Client: My target is a CBS domain-containing protein from Bacillaceae.

Target sequence: MKVRDIMSSNIESCSSQDSLQTVASKMKQLNIGALPVVENGQVTGMITDRDVTIRAVADDNANKNVEQVMTHNVVSVSPDASVEEAAQLMAQHQIRRLPVVENGQIVGMVALGDLSVSEKSNEKAGEALTQISQQNIQ

Starting minibinder: SEEVRRRYAKKFKLVLEAAETRGYSPEDYGRFRDIIESFMRGEISLDEFIEANERLARETSDPDFREMLEIWIRNLRRIKAEAAQ

Co-folded model of the target and the binder:
């Protein structure tokens, strides 16, 4: 089973030029804690609700935008990767959502919950969830 | 305190919206919001505002919320120090 078979093609994202307020509102509206930062179809970063909150309470943050706050080292997966590979990346990096990237372009998103469709991916999803819970991160 | 409220109104609104998205408990978020809103309405002084946040940081059982409050309190103390000059 491949990532393309279970990924969401409805990609919710933000721009590097968005204000932190725009991102906070979007996260609240969508009930999600992380957004890929996308420019010209390419993932250039990730931003989380923790990033936004910590920067909002710190000094000199009222005029900051996503580019100034986002994580630049983005973990992604190919649509041709197996669901087991996606689960391993989530466990390794302690993340619950992966951008799916093909030829430098974002083509989807896969979440930990999406990995319930195969016996092997269920085992890896269980391992990832256990590891994330034990580390009190995210 | 009126100058602080005016200067930082936009920042405080962002802080409330961002904290709301974090999924803190309704009790923790509600107390945080009420403290900020009381200050913004002029119901408490800057000193009382800082003290209320310090109390919330001591009383919360959520280590992630406490971490956020410690950063926030440090910033509020800086704002107070600058306003005294």

Consultant: All structures and outcomes here are computed predictions, untested by experiment.

Client: The binder's Ala19 only grazes target Thr53. Can the Ala19 to Leu mutant out-bind the starting design?

Consultant: No, it is predicted to fall short. Leucine rests against Thr53, but binder Met68 and Ile71 lose target Val57 and Ile54 respectively, so the added bulk may disturb neighboring packing.

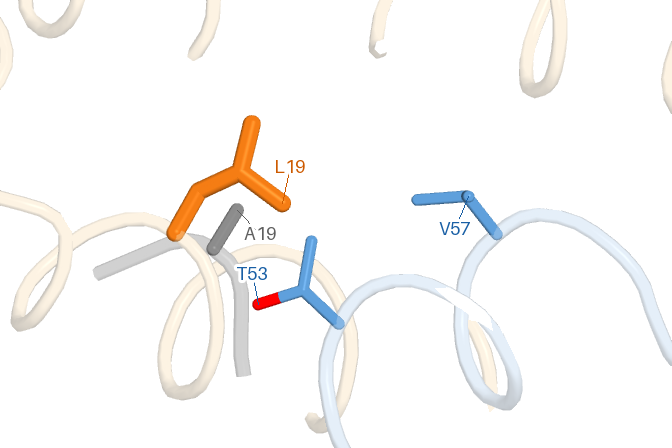
Ala19 to Leu beside target Thr53 and Val57, with the old side chain gray, the new orange and target residues blue. In every panel, a dashed line is a polar contact in that particular model; some don't hold up in repeat predictions, and the text doesn't count them.

Client: Binder Glu17 hydrogen-bonds to target Gln21 and Ser25 and touches Ala24. Should I prioritize Glu17 to Ala?

Consultant: There is no particular reason to; predicted binding is about unchanged. Alanine merely brushes Ala24, suggesting those hydrogen bonds add little.

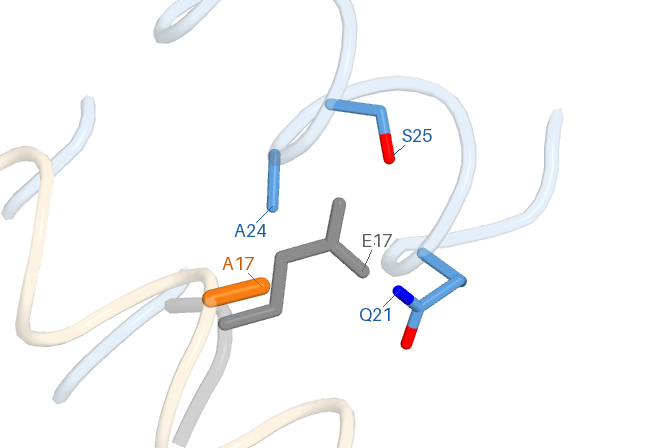
Glu17 to Ala beside target Gln21, Ala24 and Ser25.

Client: Binder Glu20 and Arg22 form salt bridges with target Lys28 and Asp49 respectively. Does Glu20 to Arg with Arg22 to Tyr bind less well than the running best?

Consultant: Yes, far less well in the prediction. No reliable bound arrangement emerges. Losing both charge pairs is a plausible cause, though their effects cannot be separated.

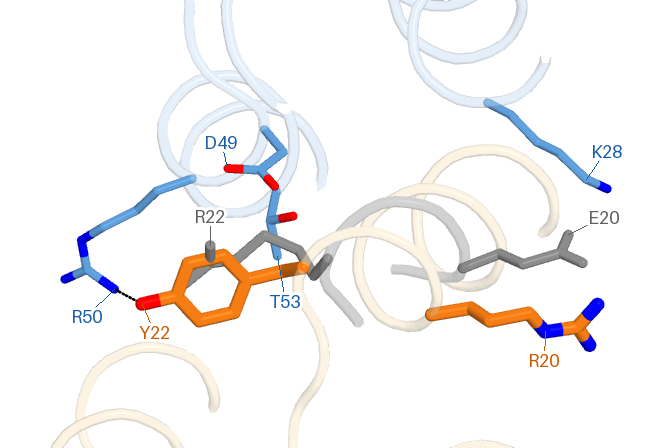
Glu20 to Arg and Arg22 to Tyr near target Lys28, Asp49 and Arg50.

Client: Binder Lys10 skims target Ala62 and Asn63, while Ala18 nestles against target Val52 and Thr53, its backbone hydrogen-bonding to Thr53. How would Lys10 to Glu plus Ala18 to Leu fare?

Consultant: Likely worse than the running best. Glu10 makes no lasting contact, and Leu18 reaches target Ala24 but loses the backbone bond. Leucine may hold the first helix too far out.

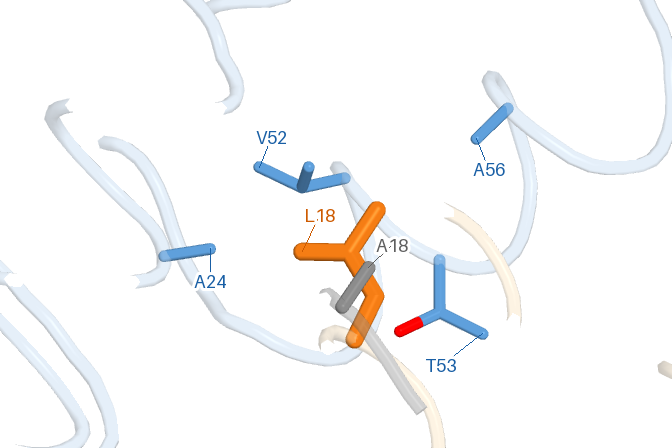
Ala18 to Leu among target Ala24, Val52 and Thr53.

Client: Besides pairing with target Asp49, binder Arg22 lies against Arg50 and Thr53. Is Arg22 to Asp likely to make the binder stickier?

Consultant: No, it is predicted to be far less sticky, with no dependable placement on the target. Aspartate probably turns attraction to Asp49 into repulsion, which nearby Arg50 does not offset.

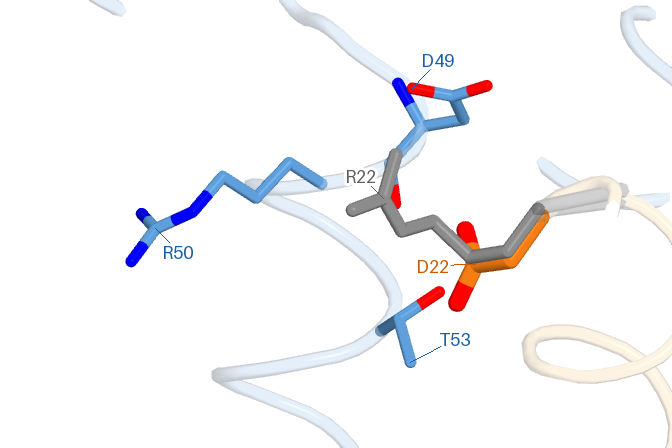
Arg22 to Asp, overlaid on the earlier pose, near target Asp49 and Arg50.

Client: Binder Leu14 touches target Leu20, Gln21 and Ala56, Glu67 pairs with target Arg50, and Arg78 grazes target Asp59. Following Leu14 to Pro, Arg22 to Glu, Glu67 to Gln and Arg78 to His, how does the binder compare?

Consultant: Its computed binding is far worse, and its position is uncertain. Proline may distort the helix and Glu22 may repel target Asp49, but no substitution is isolated.

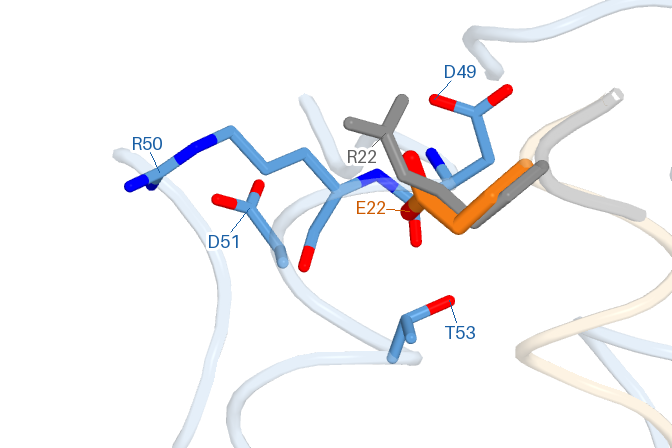
Arg22 to Glu, overlaid on the earlier pose, near target Asp49, Arg50 and Asp51.

Client: Revisiting those contacts and the hydrogen bonds of binder Glu17, can Leu14 to Lys, Glu17 to Lys, Arg22 to Met and Arg78 to Lys together out-bind the running best?

Consultant: No, this mutant is predicted to fall far short, without settling convincingly on the target. Methionine cannot form the salt bridge to target Asp49, and Lys14 puts charge at a largely nonpolar contact; either could contribute.

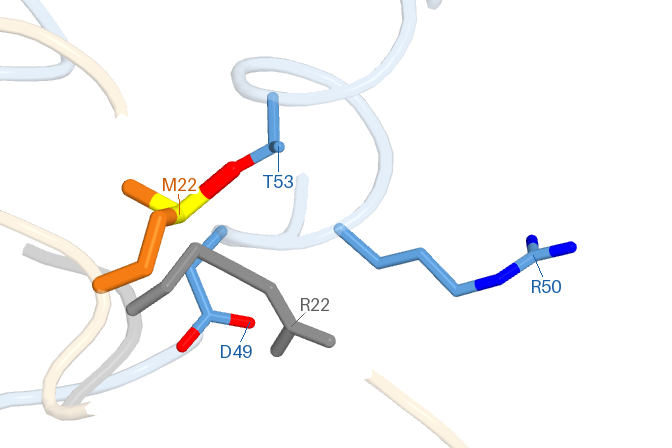
Arg22 to Met near target Asp49, Arg50 and Thr53.

Client: Should I prioritize Ala18 to Leu alone, where the binder meets target Val52 and Thr53?

Consultant: No, deprioritize it; predicted binding falls. Leucine again gains target Ala24 and loses the backbone bond to Thr53, while binder Thr21 leaves target Lys28. This spot seems to need a small residue.

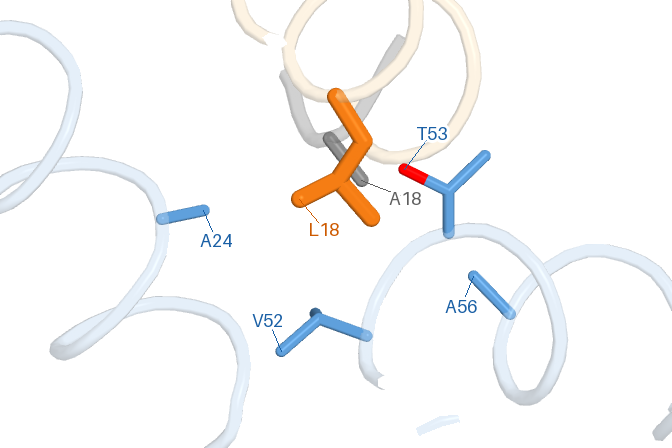
Ala18 to Leu among target Ala24, Val52, Thr53 and Ala56.

Client: Binder Glu17 bonds to target Gln21 and Ser25, and binder Thr21 leans on target Lys28. Does Glu17 to Gln with Thr21 to Ala bind less well?

Consultant: No, it is predicted to bind better and becomes the running best. Gln17 only brushes the target, Ala21 sits on target Ala24, and binder Lys11 gains a hydrogen bond to target Val57's backbone. Binder Asn75 shifts its bond from Val57 to Ala58. A smaller residue 21 may improve the seating, though neither substitution is tested alone.

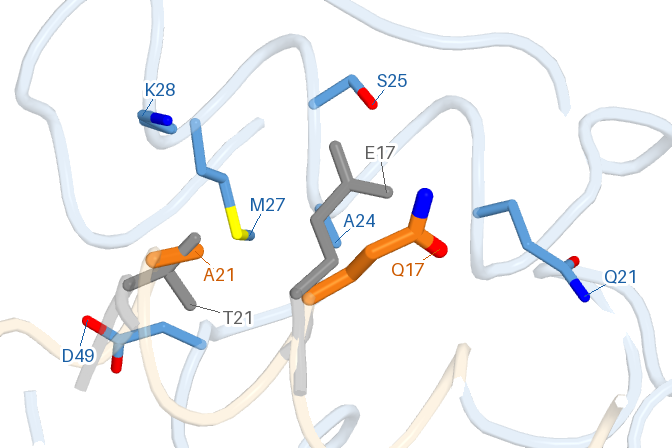
Glu17 to Gln and Thr21 to Ala near target Gln21, Ala24, Ser25 and Lys28.

Client: Binder Leu14 now touches target Leu20, Gln21, Ala56 and Ala62. Were the binder to carry Leu14 to Met, how would it fare?

Consultant: Likely worse than the running best. Methionine keeps Gln21 and Ala56 but loses Leu20 and Ala62, so branched leucine probably fills this hollow better.

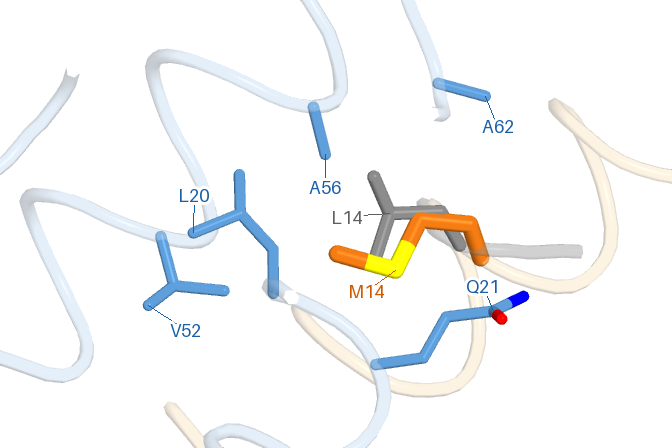
Leu14 to Met among target Leu20, Gln21, Ala56 and Ala62.

Client: Trp72, on the binder's fourth helix, covers target Val57. Is Trp72 to Phe likely to make it stickier?

Consultant: Yes, it is predicted to be stickier, and the substitution carries forward. Phenylalanine covers the same valine. A smaller ring may fit more easily, but the contacts do not explain the gain.

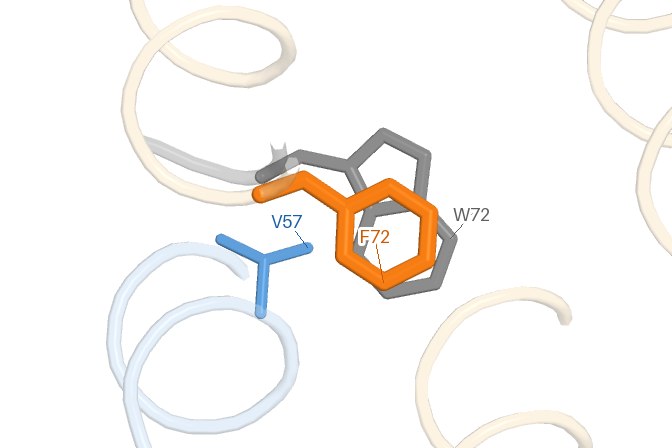
Trp72 to Phe beside target Val57.

Client: Binder Tyr8 touches target Asp60, Glu82 sits near that same negative charge, Ile71 meets target Ile54, Val57 and Ala58, and Phe32 has no lasting target contact. Following Tyr8 to His, Phe32 to Leu, Ile71 to Val and Glu82 to Arg, how does it compare?

Consultant: It is modelled to bind better, so all four join the running best. Arg82 forms a salt bridge with Asp60, His8 hydrogen-bonds to Asp60's backbone, and binder Lys11 settles along that loop. Val71 gives up Ile54, and Leu32 stays off the interface. Replacing repulsion with attraction plausibly helps, but the credit belongs to the group.

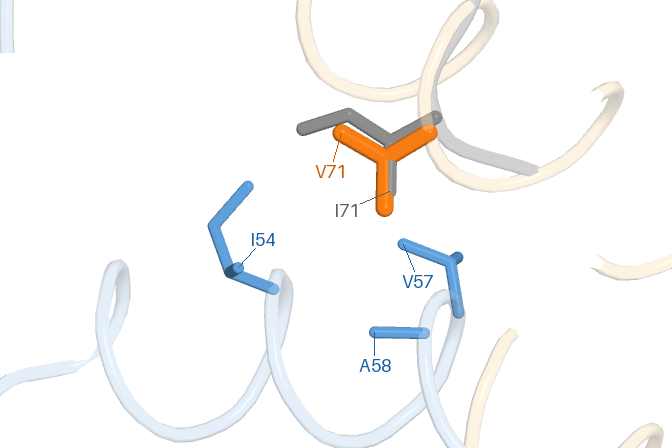
Ile71 to Val near target Ile54, Val57 and Ala58.

Client: Binder Ala18 still sits on target Val52 and Thr53, and Arg22 pairs with target Asp49. Can Ala18 to Ser with Arg22 to Pro out-bind the running best?

Consultant: No, it is expected to fall far short. Serine keeps the packing and hydrogen-bonds to Thr53, but proline hardly reaches Asp49. The missing salt bridge is a likely contributor, consistent with the other Arg22 mutants.

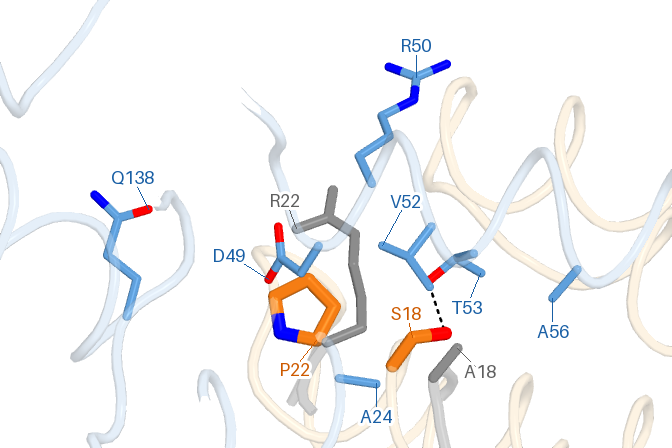
Ala18 to Ser and Arg22 to Pro near target Asp49, Val52 and Thr53.

Client: Binder Leu14 fills the hollow by target Leu20 and Ala56, a helical turn from Ala18 on target Thr53. Should I prioritize Leu14 to Val with Ala18 to Ile?

Consultant: No, predicted binding falls. Ile18 takes over Leu20 and Ala56 from the shortened residue 14, but loses the backbone bond to Thr53. Moving bulk along the helix apparently spoils the close fit.

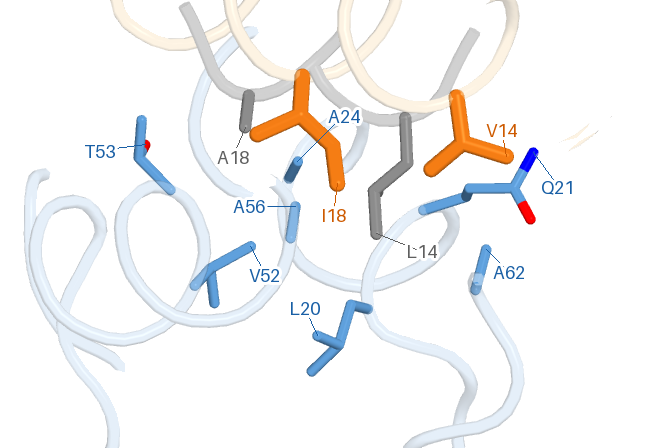
Leu14 to Val and Ala18 to Ile among target Leu20, Thr53 and Ala56.

Client: Binder Glu67 forms a salt bridge with target Arg50. Does the Glu67 to Asp mutant bind less well?

Consultant: No, about as well in the prediction, and Glu67 stays. The shorter aspartate loses regular contact with the target, suggesting this bridge is dispensable.

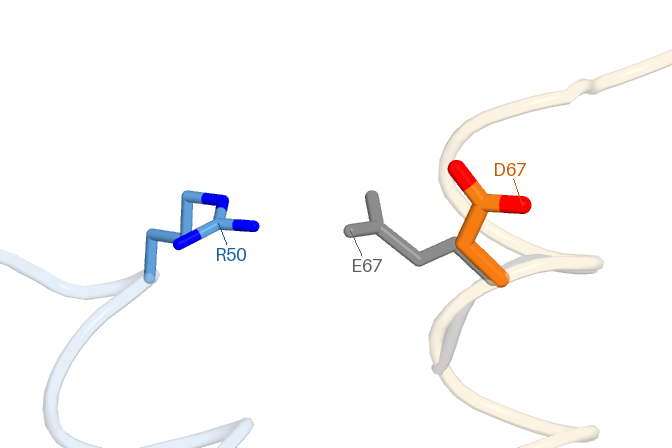
Glu67 to Asp near target Arg50.

Client: Binder Phe72 rests on target Val57. How would Phe72 to Leu fare?

Consultant: Likely on par with the running best, which keeps Phe72. Leucine also covers Val57, so an aromatic ring seems unnecessary.

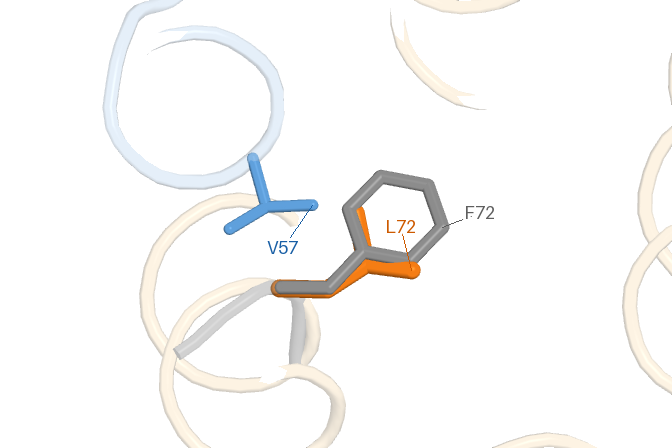
Phe72 to Leu beside target Val57.

Client: Binder Lys11 hydrogen-bonds to the backbone of target Ala56, Val57 and Asp59, while Ile79 grazes target Asp60. Is Lys11 to Phe with Ile79 to Arg likely to be stickier?

Consultant: No, it is predicted to be far less sticky. Phe11 touches only Val57, Arg79 skims Asp59, and binder His8 loses Asp60. Phenylalanine cannot donate hydrogen bonds to backbone carbonyls, which probably matters, although Arg79 may contribute too.

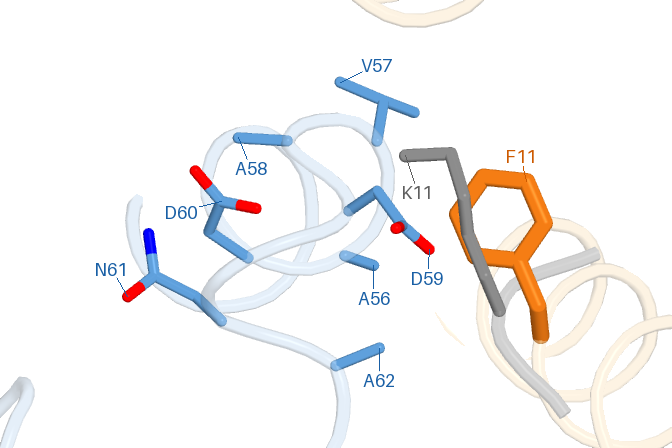
Lys11 to Phe near target Ala56, Val57, Asp59 and Asp60.

Client: Binder Val15 touches target Ala56 and Val57, and Glu67 pairs with target Arg50. Following Val15 to Met and Glu67 to Gln, how does it compare?

Consultant: Its computed binding is far worse. Met15 loses Ala56, and Gln67 scarcely reaches Arg50. Since Asp67 loses that bridge harmlessly, crowding by methionine is the likelier cause, though unproven.

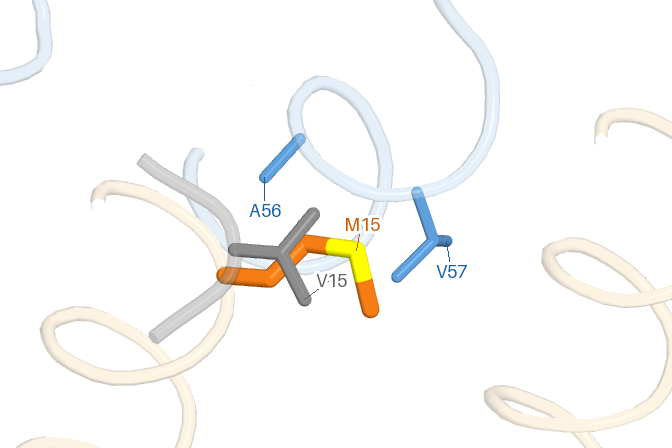
Val15 to Met beside target Ala56 and Val57.

Client: Which design is best overall?

Consultant: The one carrying Tyr8 to His, Glu17 to Gln, Thr21 to Ala, Phe32 to Leu, Ile71 to Val, Trp72 to Phe and Glu82 to Arg. It is predicted to bind far better than the start, with a confidently modelled interface.

Final sequence: SEEVRRRHAKKFKLVLQAAEARGYSPEDYGRLRDIIESFMRGEISLDEFIEANERLARETSDPDFREMLEVFIRNLRRIKARAAQ

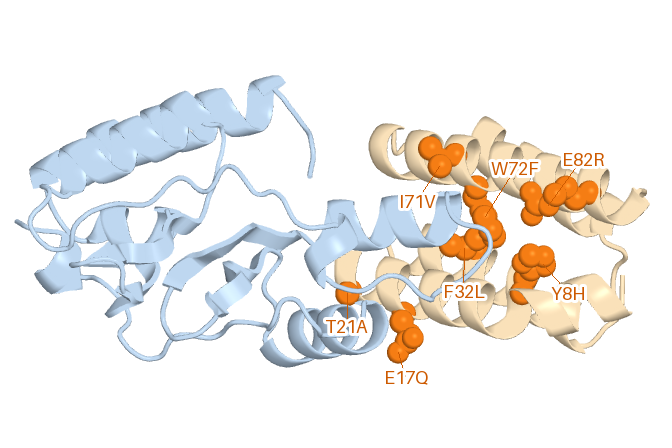
The final complex, target pale blue and binder pale orange, with side chains that differ from the start as orange spheres.

Client: What does this target want from a binder?

Consultant: On the binder's first helix, the predictions favor Arg22 pairing with target Asp49, and Lys11 donating hydrogen bonds to the target backbone around Val57. Between them they favor closely fitted nonpolar residues: Leu14, Val15, and small alanines at 18 and 19, plus Ala21 in company with Gln17.

On the fourth helix, they favor phenylalanine or leucine over tryptophan at 72, against target Val57. His8 and Arg82 engage target Asp60 as part of a favorable combination, whereas the hydrogen bonds at binder position 17 and the salt bridge at 67 appear optional. The predictions argue against replacing Arg22 or Leu14, adding bulk at 18 or 19, and, less certainly, enlarging Val15 or giving up Lys11.